Side-chain swaps in a minibinder against a 2'-5' RNA ligase

The starting design was a 75-residue minibinder with four helices, set against a 2'-5' RNA ligase from an unclassified member of candidate division Zixibacteria. Every structure and binding effect described here was predicted by computation, not measured.

Target sequence, possibly a single domain of the protein: MVICGVIYVGEQVEKAIREAYDKHNPIASHVRPHLTLLFPSETGLRPVEIYAHFENVASETVRFSVGFNGVKLRPQDLLAYLDISEGADRLRLLNRKLYSGELEELLDVDRPFYPHLTLGRFETEVDMNRAYDDLKDFNLTSDFIAERLSLLERQAPHRWETIRTFDFRKRDPELGASE

Starting binder: MSEALLAAYFEDEFEPNKEYRRAVRRLLRETGGRPSPEALVALGNEYRKRDNLPPLSPDSPEGRAFARWLRRLFR

Predicted structure:
């Protein structure tokens, strides 16, 4: 099966970026705004083994705030994204935990992880730079609380489905449990 | 179909398969970073067959977009 691990952005952030995302992301109608923690990967593991791994990672995670810097470009990928400020180290930790144990073999050492929210993808550098002229002053003041991991499975070319979600803890263990 | 949408499709096909990514890196090394579009498309078609995807023609707009997209990933 082919899997991916993401955090969907909060409703307020999604509303704030919706127009830009729909305009500049060619797959916006097929996928919600999200942060990728485990990149698309083919695995021979059974679903129950994957669920147990994601549950273990999520159960060790307390909810955390995610905030954004500004729009950046990645010219080698013809990509525009929102850089992550608040919560970046928590996302790096979560990425490392997901690529541990039974999923360690899925890590591509040639693909560096950087916390980001994709806004758009372009055909040329000219198109990307024109979009940046409109996007560079985009100032997202909304943040969101990362509350859960979502496990996605590729059902067909370019069709991903959320097959399970895994809630983070609401608070430190001593302050009371949310279930 | 726009080249940006095609790139998203190729990314979805390419990214999950480490063996495929390794094969492309090998082809780039063997050709001094300048593989022919025909060689890139032929390699891609080996792996597209695994997903029951139709082969790309190197002379088609889609095949040319595929070859450009692959070269970009390794620059």
């Amino acid at each position: 099966m082919v899997i991916c691990g993401v955090i969907y952005v909060g409703e307020q952030v999604e509303k704030a970026i919706r127009e830009a995302y729909d305009k500049h992301n060619p797959i916006a109608s097929h996928v919600r705004p999200h942060l990728t923690l485990l990149f698309p990967s083919e695995t021979g593991l059974r679903p129950v083994e994957i669920y147990a791994h994601f549950e273990n990672v999520a159960s060790e995670t307390v909810r955390f705030s995610v905030g954004f810097n500004g729009v950046k470009l990645r010219p080698q990928d013809l990509l525009a994204y929102l850089d992550i400020s608040e919560g970046a180290d928590r996302l790096r930790l979560l990425n490392r935990k997901l690529y541990s144990g039974e999923l360690e073999e899925l890590l591509d050492v040639d693909r560096p992880f950087y916390p980001h929210l994709t806004l758009g993808r372009f055909e040329t550098e000219v198109d990307m730079n024109r979009a940046y002229d409109d996007l560079k002053d985009f100032n997202l003041t909304s943040d969101f609380i990362a509350e859960r991991l979502s496990l996605l499975e590729r059902q067909a070319p370019h069709r991903w489905e959320t097959i399970r979600t895994f809630d983070f803890r609401k608070r430190d263990p001593e302050l009371g449990a949310s279930e | 179909m726009s080249e940006a949408l095609l790139a998203a499709y190729f990314e979805d096909e390419f990214e999950p398969n480490k063996e495929y990514r390794r094969a492309v890196r090998r082809l780039l090394r063997e050709t001094g970073g300048r593989p022919s579009p025909e060689a890139l498309v032929a390699l891609g078609n080996e792996y597209r067959k695994r997903d029951n995807l139709p082969p790309l023609s190197p002379d088609s707009p889609e095949g040319r977009a595929f070859a450009r997209w692959l070269r970009r990933l390794f620059r």

The binder's first helix supplied much of the interface. Its Ala4 and Leu5 lay against target Pro26, while its Glu11, Asp12 and Glu15 formed salt bridges with target Arg121, Arg154 and Arg111, respectively. In the following loop, binder Pro16 nestled against target Val2, Pro40 and Ser41. Along the second helix the charges were reversed, with binder Arg21 and Arg25 facing an acidic target loop that held Asp108 and Asp110.

Trial 1. L73R replaced a leucine in the binder's fourth helix that only grazed target Asp77. With this swap, the binder was predicted to hold the target more tightly than the starting design did, and it became the current lead. The new arginine formed a salt bridge with target Asp108, an attraction that probably outweighed the cost of sitting near the target's positive Arg111.

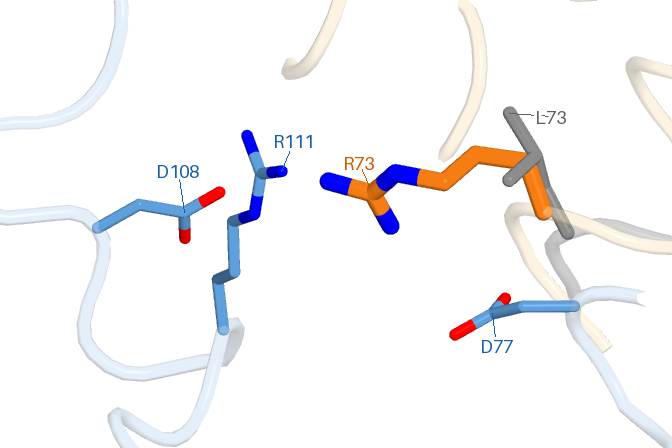
L73R, with the old side chain in gray, the new one in orange, and target Asp77, Asp108 and Arg111 in blue. Only one of the repeated predictions is pictured each time, with dashes for its possible hydrogen bonds; the description keeps to bonds found in a majority of the models.

Trial 2. Y9S, D12L and E13S changed the first helix. Binder Tyr9 had rested on target His158, binder Asp12 had hydrogen-bonded to target Arg154, His158 and Trp160, and binder Glu13 had made only glancing contact. Together the swaps made for a far worse predicted binder than the current lead and were dropped. No reliable bound arrangement emerged. Losing both an aromatic ring and a hydrogen-bonding carboxylate may explain this, though the effects could not be separated.

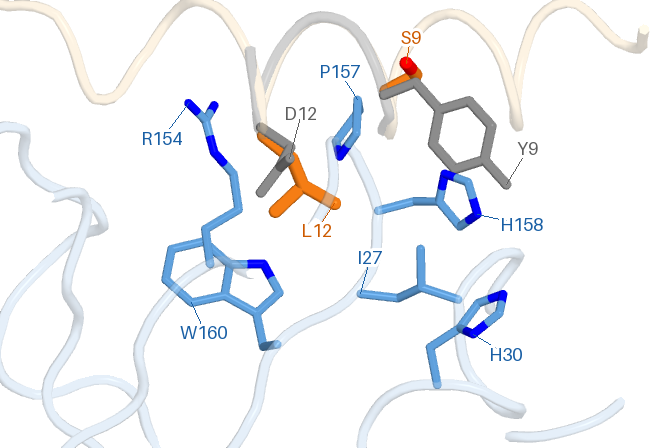
D12L and Y9S, with target residues including Arg154, His158 and Trp160.

Trial 3. E15D shortened the binder glutamate that paired with target Arg111. Predicted binding deteriorated sharply versus the current lead, which stayed in place. The variant could not be positioned on the target with confidence. Aspartate has the same charge as glutamate but one methylene fewer, so the salt bridge may have needed the extra reach. Aspartate is also less comfortable in a helix.

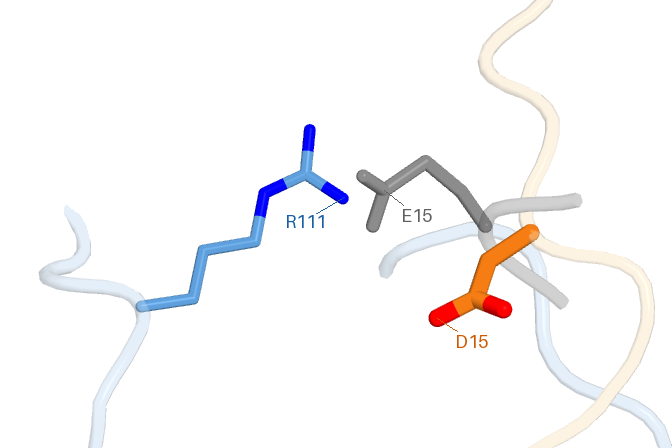
E15D laid onto the earlier design's pose, with target Arg111.

Trial 4. A4V enlarged a binder alanine that lay against target Phe122, while Y47F removed a hydroxyl from a third-helix tyrosine with no lasting target contact. The pair favored binding in the prediction, and both swaps entered the current lead. Binder Val4 now touched target Pro26, Arg121, Phe122 and Glu123, suggesting that its branched side chain filled the patch better, although this trial could not divide the credit. Among other changes, binder Asp12 regained a salt bridge to target Arg154, and binder Arg73 lost its bridge to target Asp108.

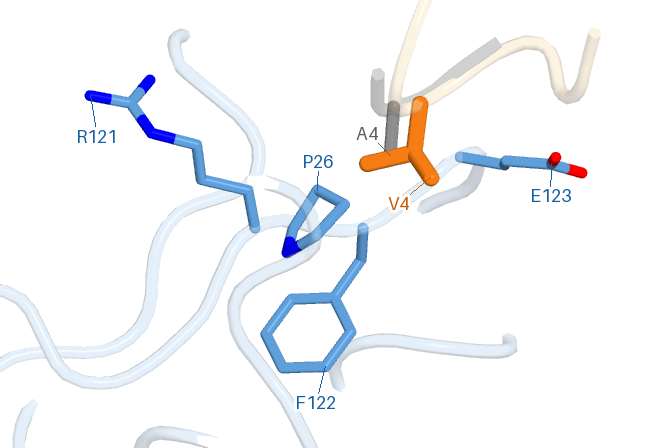
A4V, with target Pro26, Arg121, Phe122 and Glu123.

Trial 5. V24A trimmed a valine in the binder's second helix that had no consistent contact with the target. The variant was predicted to bind more tightly and became the current lead. The alanine did not engage the target either, though binder Asn17 recovered a hydrogen bond to target Glu42 that had vanished in the previous trial. A small adjustment within the binder is plausible, but the contacts offered no direct explanation.

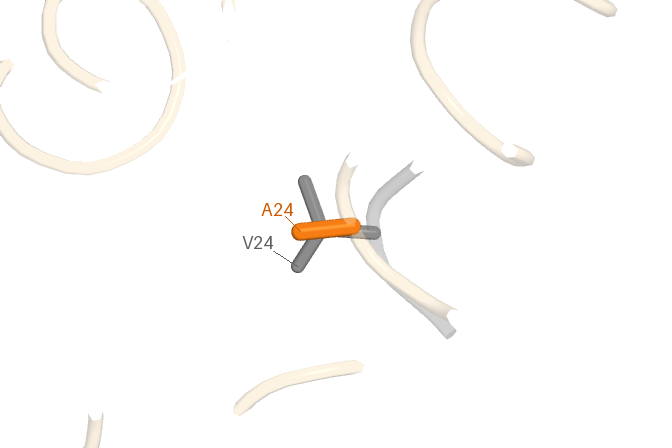
V24A, with no target residue near enough to draw.

Trial 6. E11D shortened the binder's partner for target Arg121, and E13P replaced a glutamate that just brushed target Arg154. Against the target, these made for a far worse predicted binder, and the current lead was retained. The complex had no dependable structure. Proline lacks the backbone amide hydrogen that a helix uses, and aspartate might have fallen short of the arginine, so either swap could have done the damage.

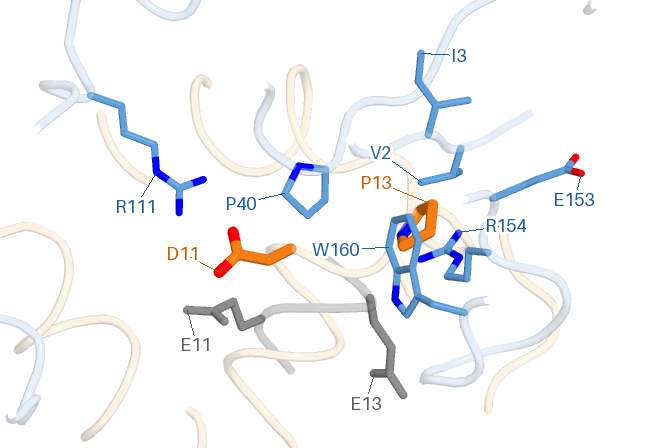
E13P and E11D laid onto the earlier design's pose, with target residues including Arg111, Arg154 and Trp160.

Trial 7. V4A, E15D and D51K came together. Binder Val4 had covered the target patch around Pro26 and Phe122, binder Glu15 had paired with target Arg111, and binder Asp51 had no stable target partner at this stage. Computed binding fell steeply versus the current lead, so the variant was discarded. Its placement was uncertain. E15D had been very damaging alone and could have sufficed here, leaving little to conclude about its companions.

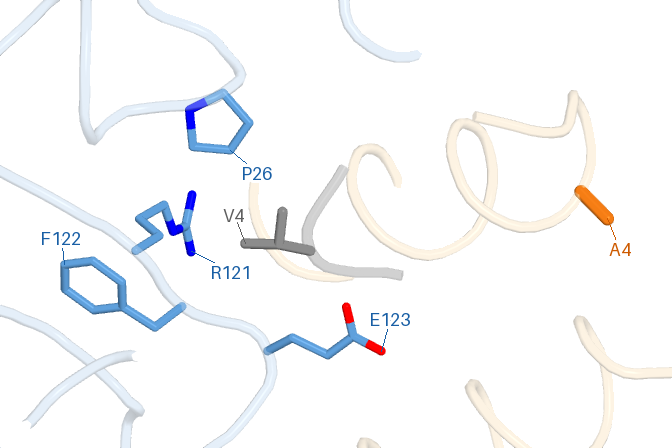
V4A laid onto the earlier design's pose, with target Pro26, Arg121, Phe122 and Glu123.

Trial 8. E11R, R25Y and R72K altered binder residues that formed salt bridges with target Arg121, Asp108 and Glu125, respectively. Binder Arg72 had also hydrogen-bonded to the backbone of target Pro75 and leaned on target Gln76 and Leu78. The combination disfavored predicted binding relative to the current lead and was not kept. Binder Arg11 now set a positive charge beside target Arg121, binder Tyr25 touched target Asp110 but formed no ion pair, and binder Lys72 scarcely reached the surface. The missing salt bridges probably mattered, in unknown proportions.

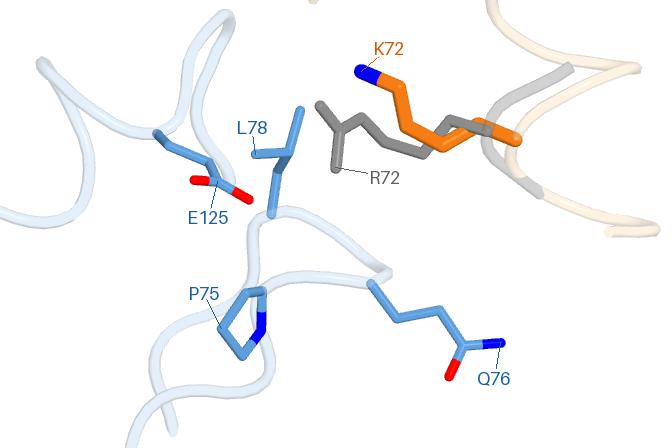
R72K, with target Pro75, Gln76, Leu78 and Glu125.

Trial 9. V4A alone cut back the binder valine that contacted target Pro26, Arg121, Phe122 and Glu123. This binder was predicted to bind far more loosely than the current lead, so valine stayed. The alanine touched only target Glu123, and the binder shifted. Its Asp12 and Arg25 lost salt bridges, while its Asp51 and Leu53 picked up contacts. This isolated change suggested that valine's bulk helped seat the first helix, and that A4V had contributed to the gain in trial 4.

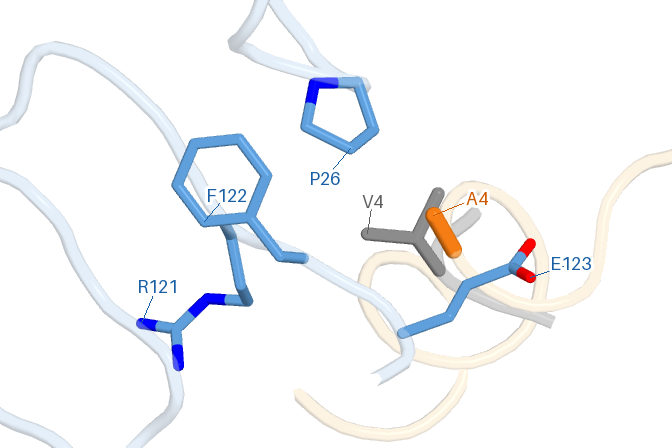
V4A, with target Pro26, Arg121, Phe122 and Glu123.

Trial 10. V4A and E15D shortened both the binder valine on the target's Pro26 and Phe122 patch and the binder glutamate facing target Arg111. They made for a much poorer binder in the prediction, leaving the current lead unchanged. No trustworthy arrangement was found. Each swap had been harmful separately, and neither appeared to compensate for the other.

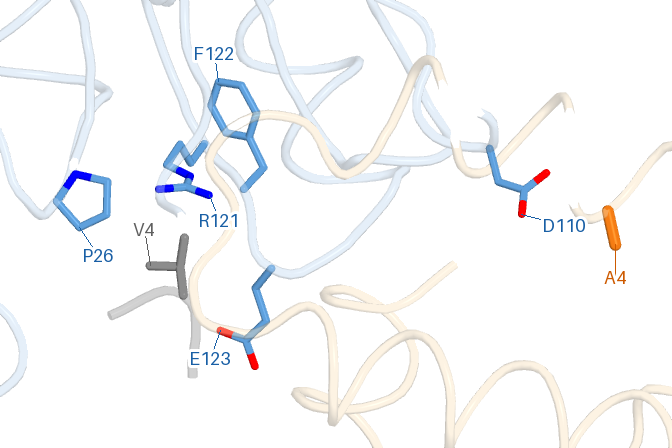
V4A laid onto the earlier design's pose, with target Pro26, Asp110, Arg121, Phe122 and Glu123.

Trial 11. E15D was tried alone on the current lead, whose Glu15 still bridged to target Arg111. Modelled binding deteriorated greatly, and glutamate was kept. As in trial 3, the binder's position could not be established. The improvements made since then had apparently not relaxed the preference for the longer acid.

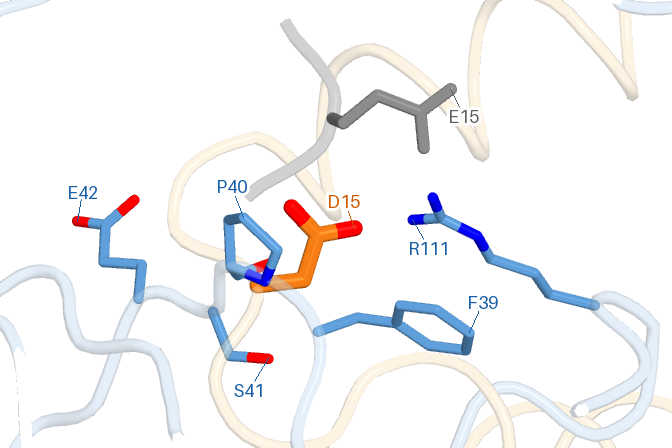
E15D laid onto the earlier design's pose, with target residues including Pro40, Glu42 and Arg111.

Trial 12. L53V changed a binder loop leucine that made no regular contact with the target. The swap strongly disfavored computed binding, and the current lead stood. Valine made no regular contact either, yet the binder moved on the target. The contacts did not explain this, though a side chain branching closer to the backbone might have disturbed the loop or the binder's internal packing.

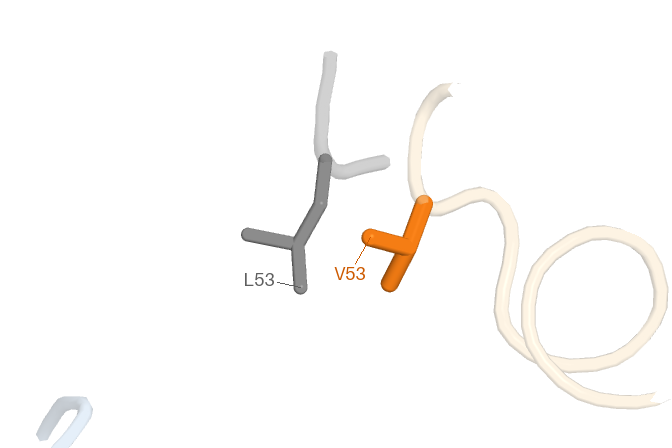
L53V, with no target residue close enough to show.

Trial 13. E3Y replaced a binder glutamate lying against the similarly charged target Glu123, and D12Y replaced the aspartate bonded to target Arg154, His158 and Trp160. The variant was predicted to bind much more loosely than the current lead and was set aside. It had no well-defined position on the target. A bulky ring may have fitted poorly into the aspartate's polar network, but E3Y could also have contributed.

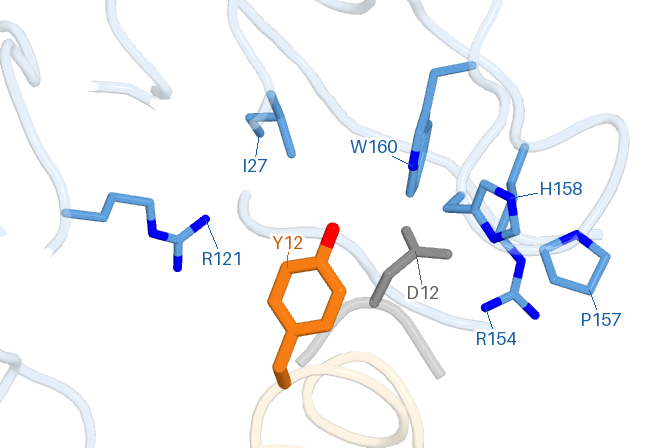
D12Y laid onto the earlier design's pose, with target residues including Arg154, His158 and Trp160.

Trial 14. R64Q removed the charge from a fourth-helix binder residue with no persistent target contact. It made for an essentially unchanged binder in the prediction, and the current lead kept its arginine. Glutamine likewise found no partner on the target, suggesting that this charge mattered little to the interface.

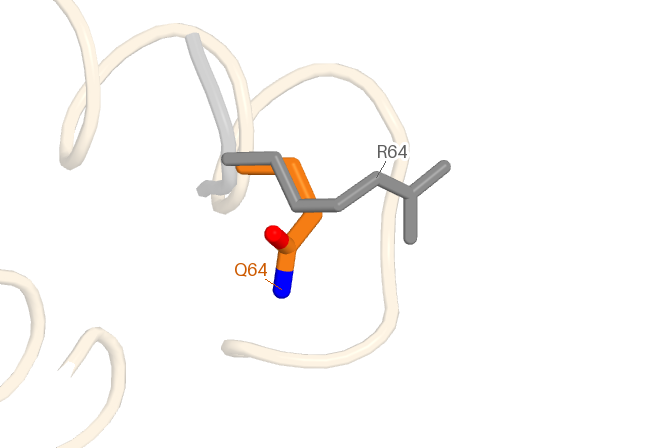
R64Q, with no target residue within drawing range.

Trial 15. D12E lengthened the binder aspartate that formed a salt bridge with target Arg154 and hydrogen bonds with target His158 and Trp160. Predicted binding held about steady versus the current lead, so the swap was not adopted. Glutamate lost the salt bridge but kept the hydrogen bonds and lay against these same target residues. The site seemed to accept either acid, perhaps because added packing offset the lost ion pair.

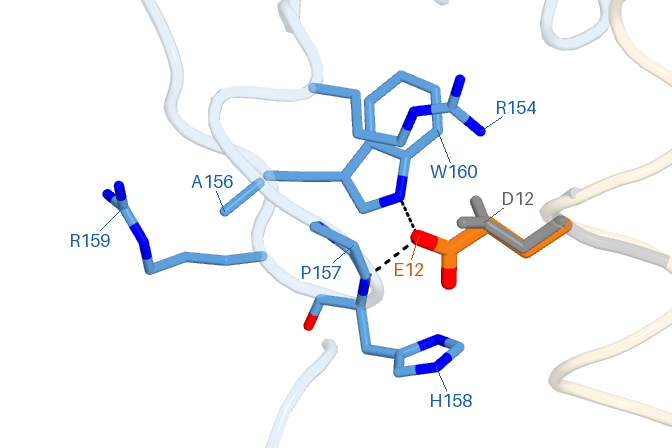
D12E, with target residues including Arg154, His158 and Trp160.

Trial 16. A8I enlarged a first-helix alanine that only skimmed target Ile27 and Arg121, while Y20F and D51K changed binder residues without sustained target contacts. The set favored predicted binding, and all three swaps joined the current lead. Binder Ile8 pressed against target Pro26, Ile27 and Arg121, one helical turn from binder Val4. Binder Lys51 formed a salt bridge with target Glu42, albeit near the positive target Arg154, and binder Phe20 stayed off the interface. Broader hydrophobic packing and the new ion pair were both plausible contributors, but no swap was tested alone.

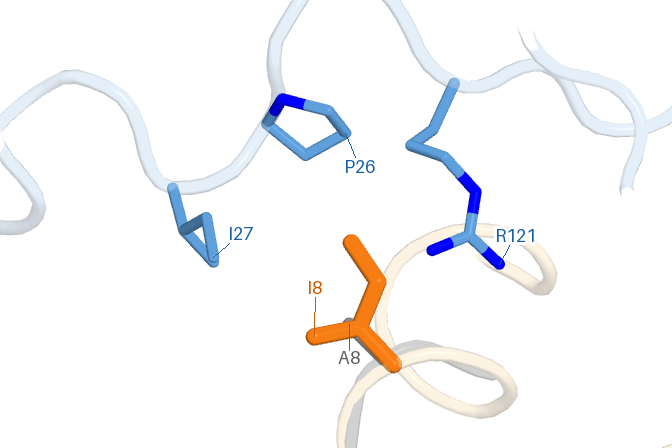
A8I, with target Pro26, Ile27 and Arg121.

Trial 17. D12V put a nonpolar side chain in place of the binder aspartate that engaged target Arg154, His158 and Trp160. The variant was predicted to bind more loosely, and the current lead remained. Valine kept the backbone hydrogen bond to target Arg154 and rested against it and target Pro157, but lost the salt bridge and the other hydrogen bonds. Since glutamate had managed without the salt bridge, those hydrogen bonds were probably the more important loss.

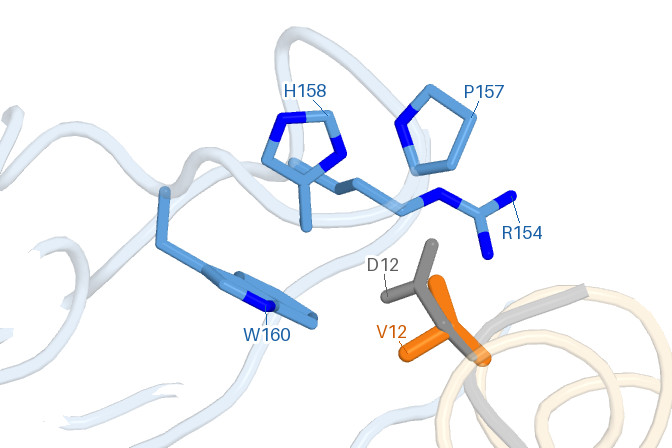
D12V, with target Arg154, Pro157, His158 and Trp160.

The best design overall came from trial 16 and carried A4V, A8I, Y20F, V24A, Y47F, D51K and L73R. It was predicted to bind far better than the starting design, and its interface was modelled with confidence.

Final binder: MSEVLLAIYFEDEFEPNKEFRRAARRLLRETGGRPSPEALVALGNEFRKRKNLPPLSPDSPEGRAFARWLRRRFR

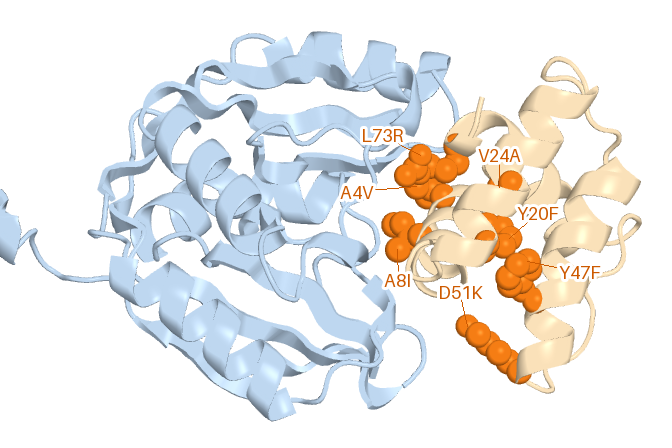
The whole final complex, with the target in pale blue, the binder in pale orange, and side chains that differ from the start as orange spheres.

For this target, the predictions favor a first helix that combines hydrophobic packing with well-placed acids. Binder position 4 prefers valine to alanine against target Pro26 and Phe122, and isoleucine at position 8 extends that packing, though its benefit was seen only in combination. Binder Glu15 pairs with target Arg111 and, on less direct evidence of its importance, binder Glu11 with target Arg121. Binder position 12 suits either aspartate or glutamate, which can hydrogen-bond to target His158 and Trp160.

Beyond that helix, the favored design rests its Pro16 on target Val2, Pro40 and Ser41 and offers positive side chains to the target's acids: binder Arg21 and Arg25 to target Asp108, binder Lys51 to target Glu42, and binder Arg72 to target Glu125. Their individual contributions were not isolated. Within the binder, the predictions argue against alanine at 4, valine at 12, aspartate at 15 and valine at 53, even though the last sits off the interface. Combined swaps also give more tentative grounds to avoid proline within the first helix, large uncharged residues at 12, and a positive charge facing target Arg121.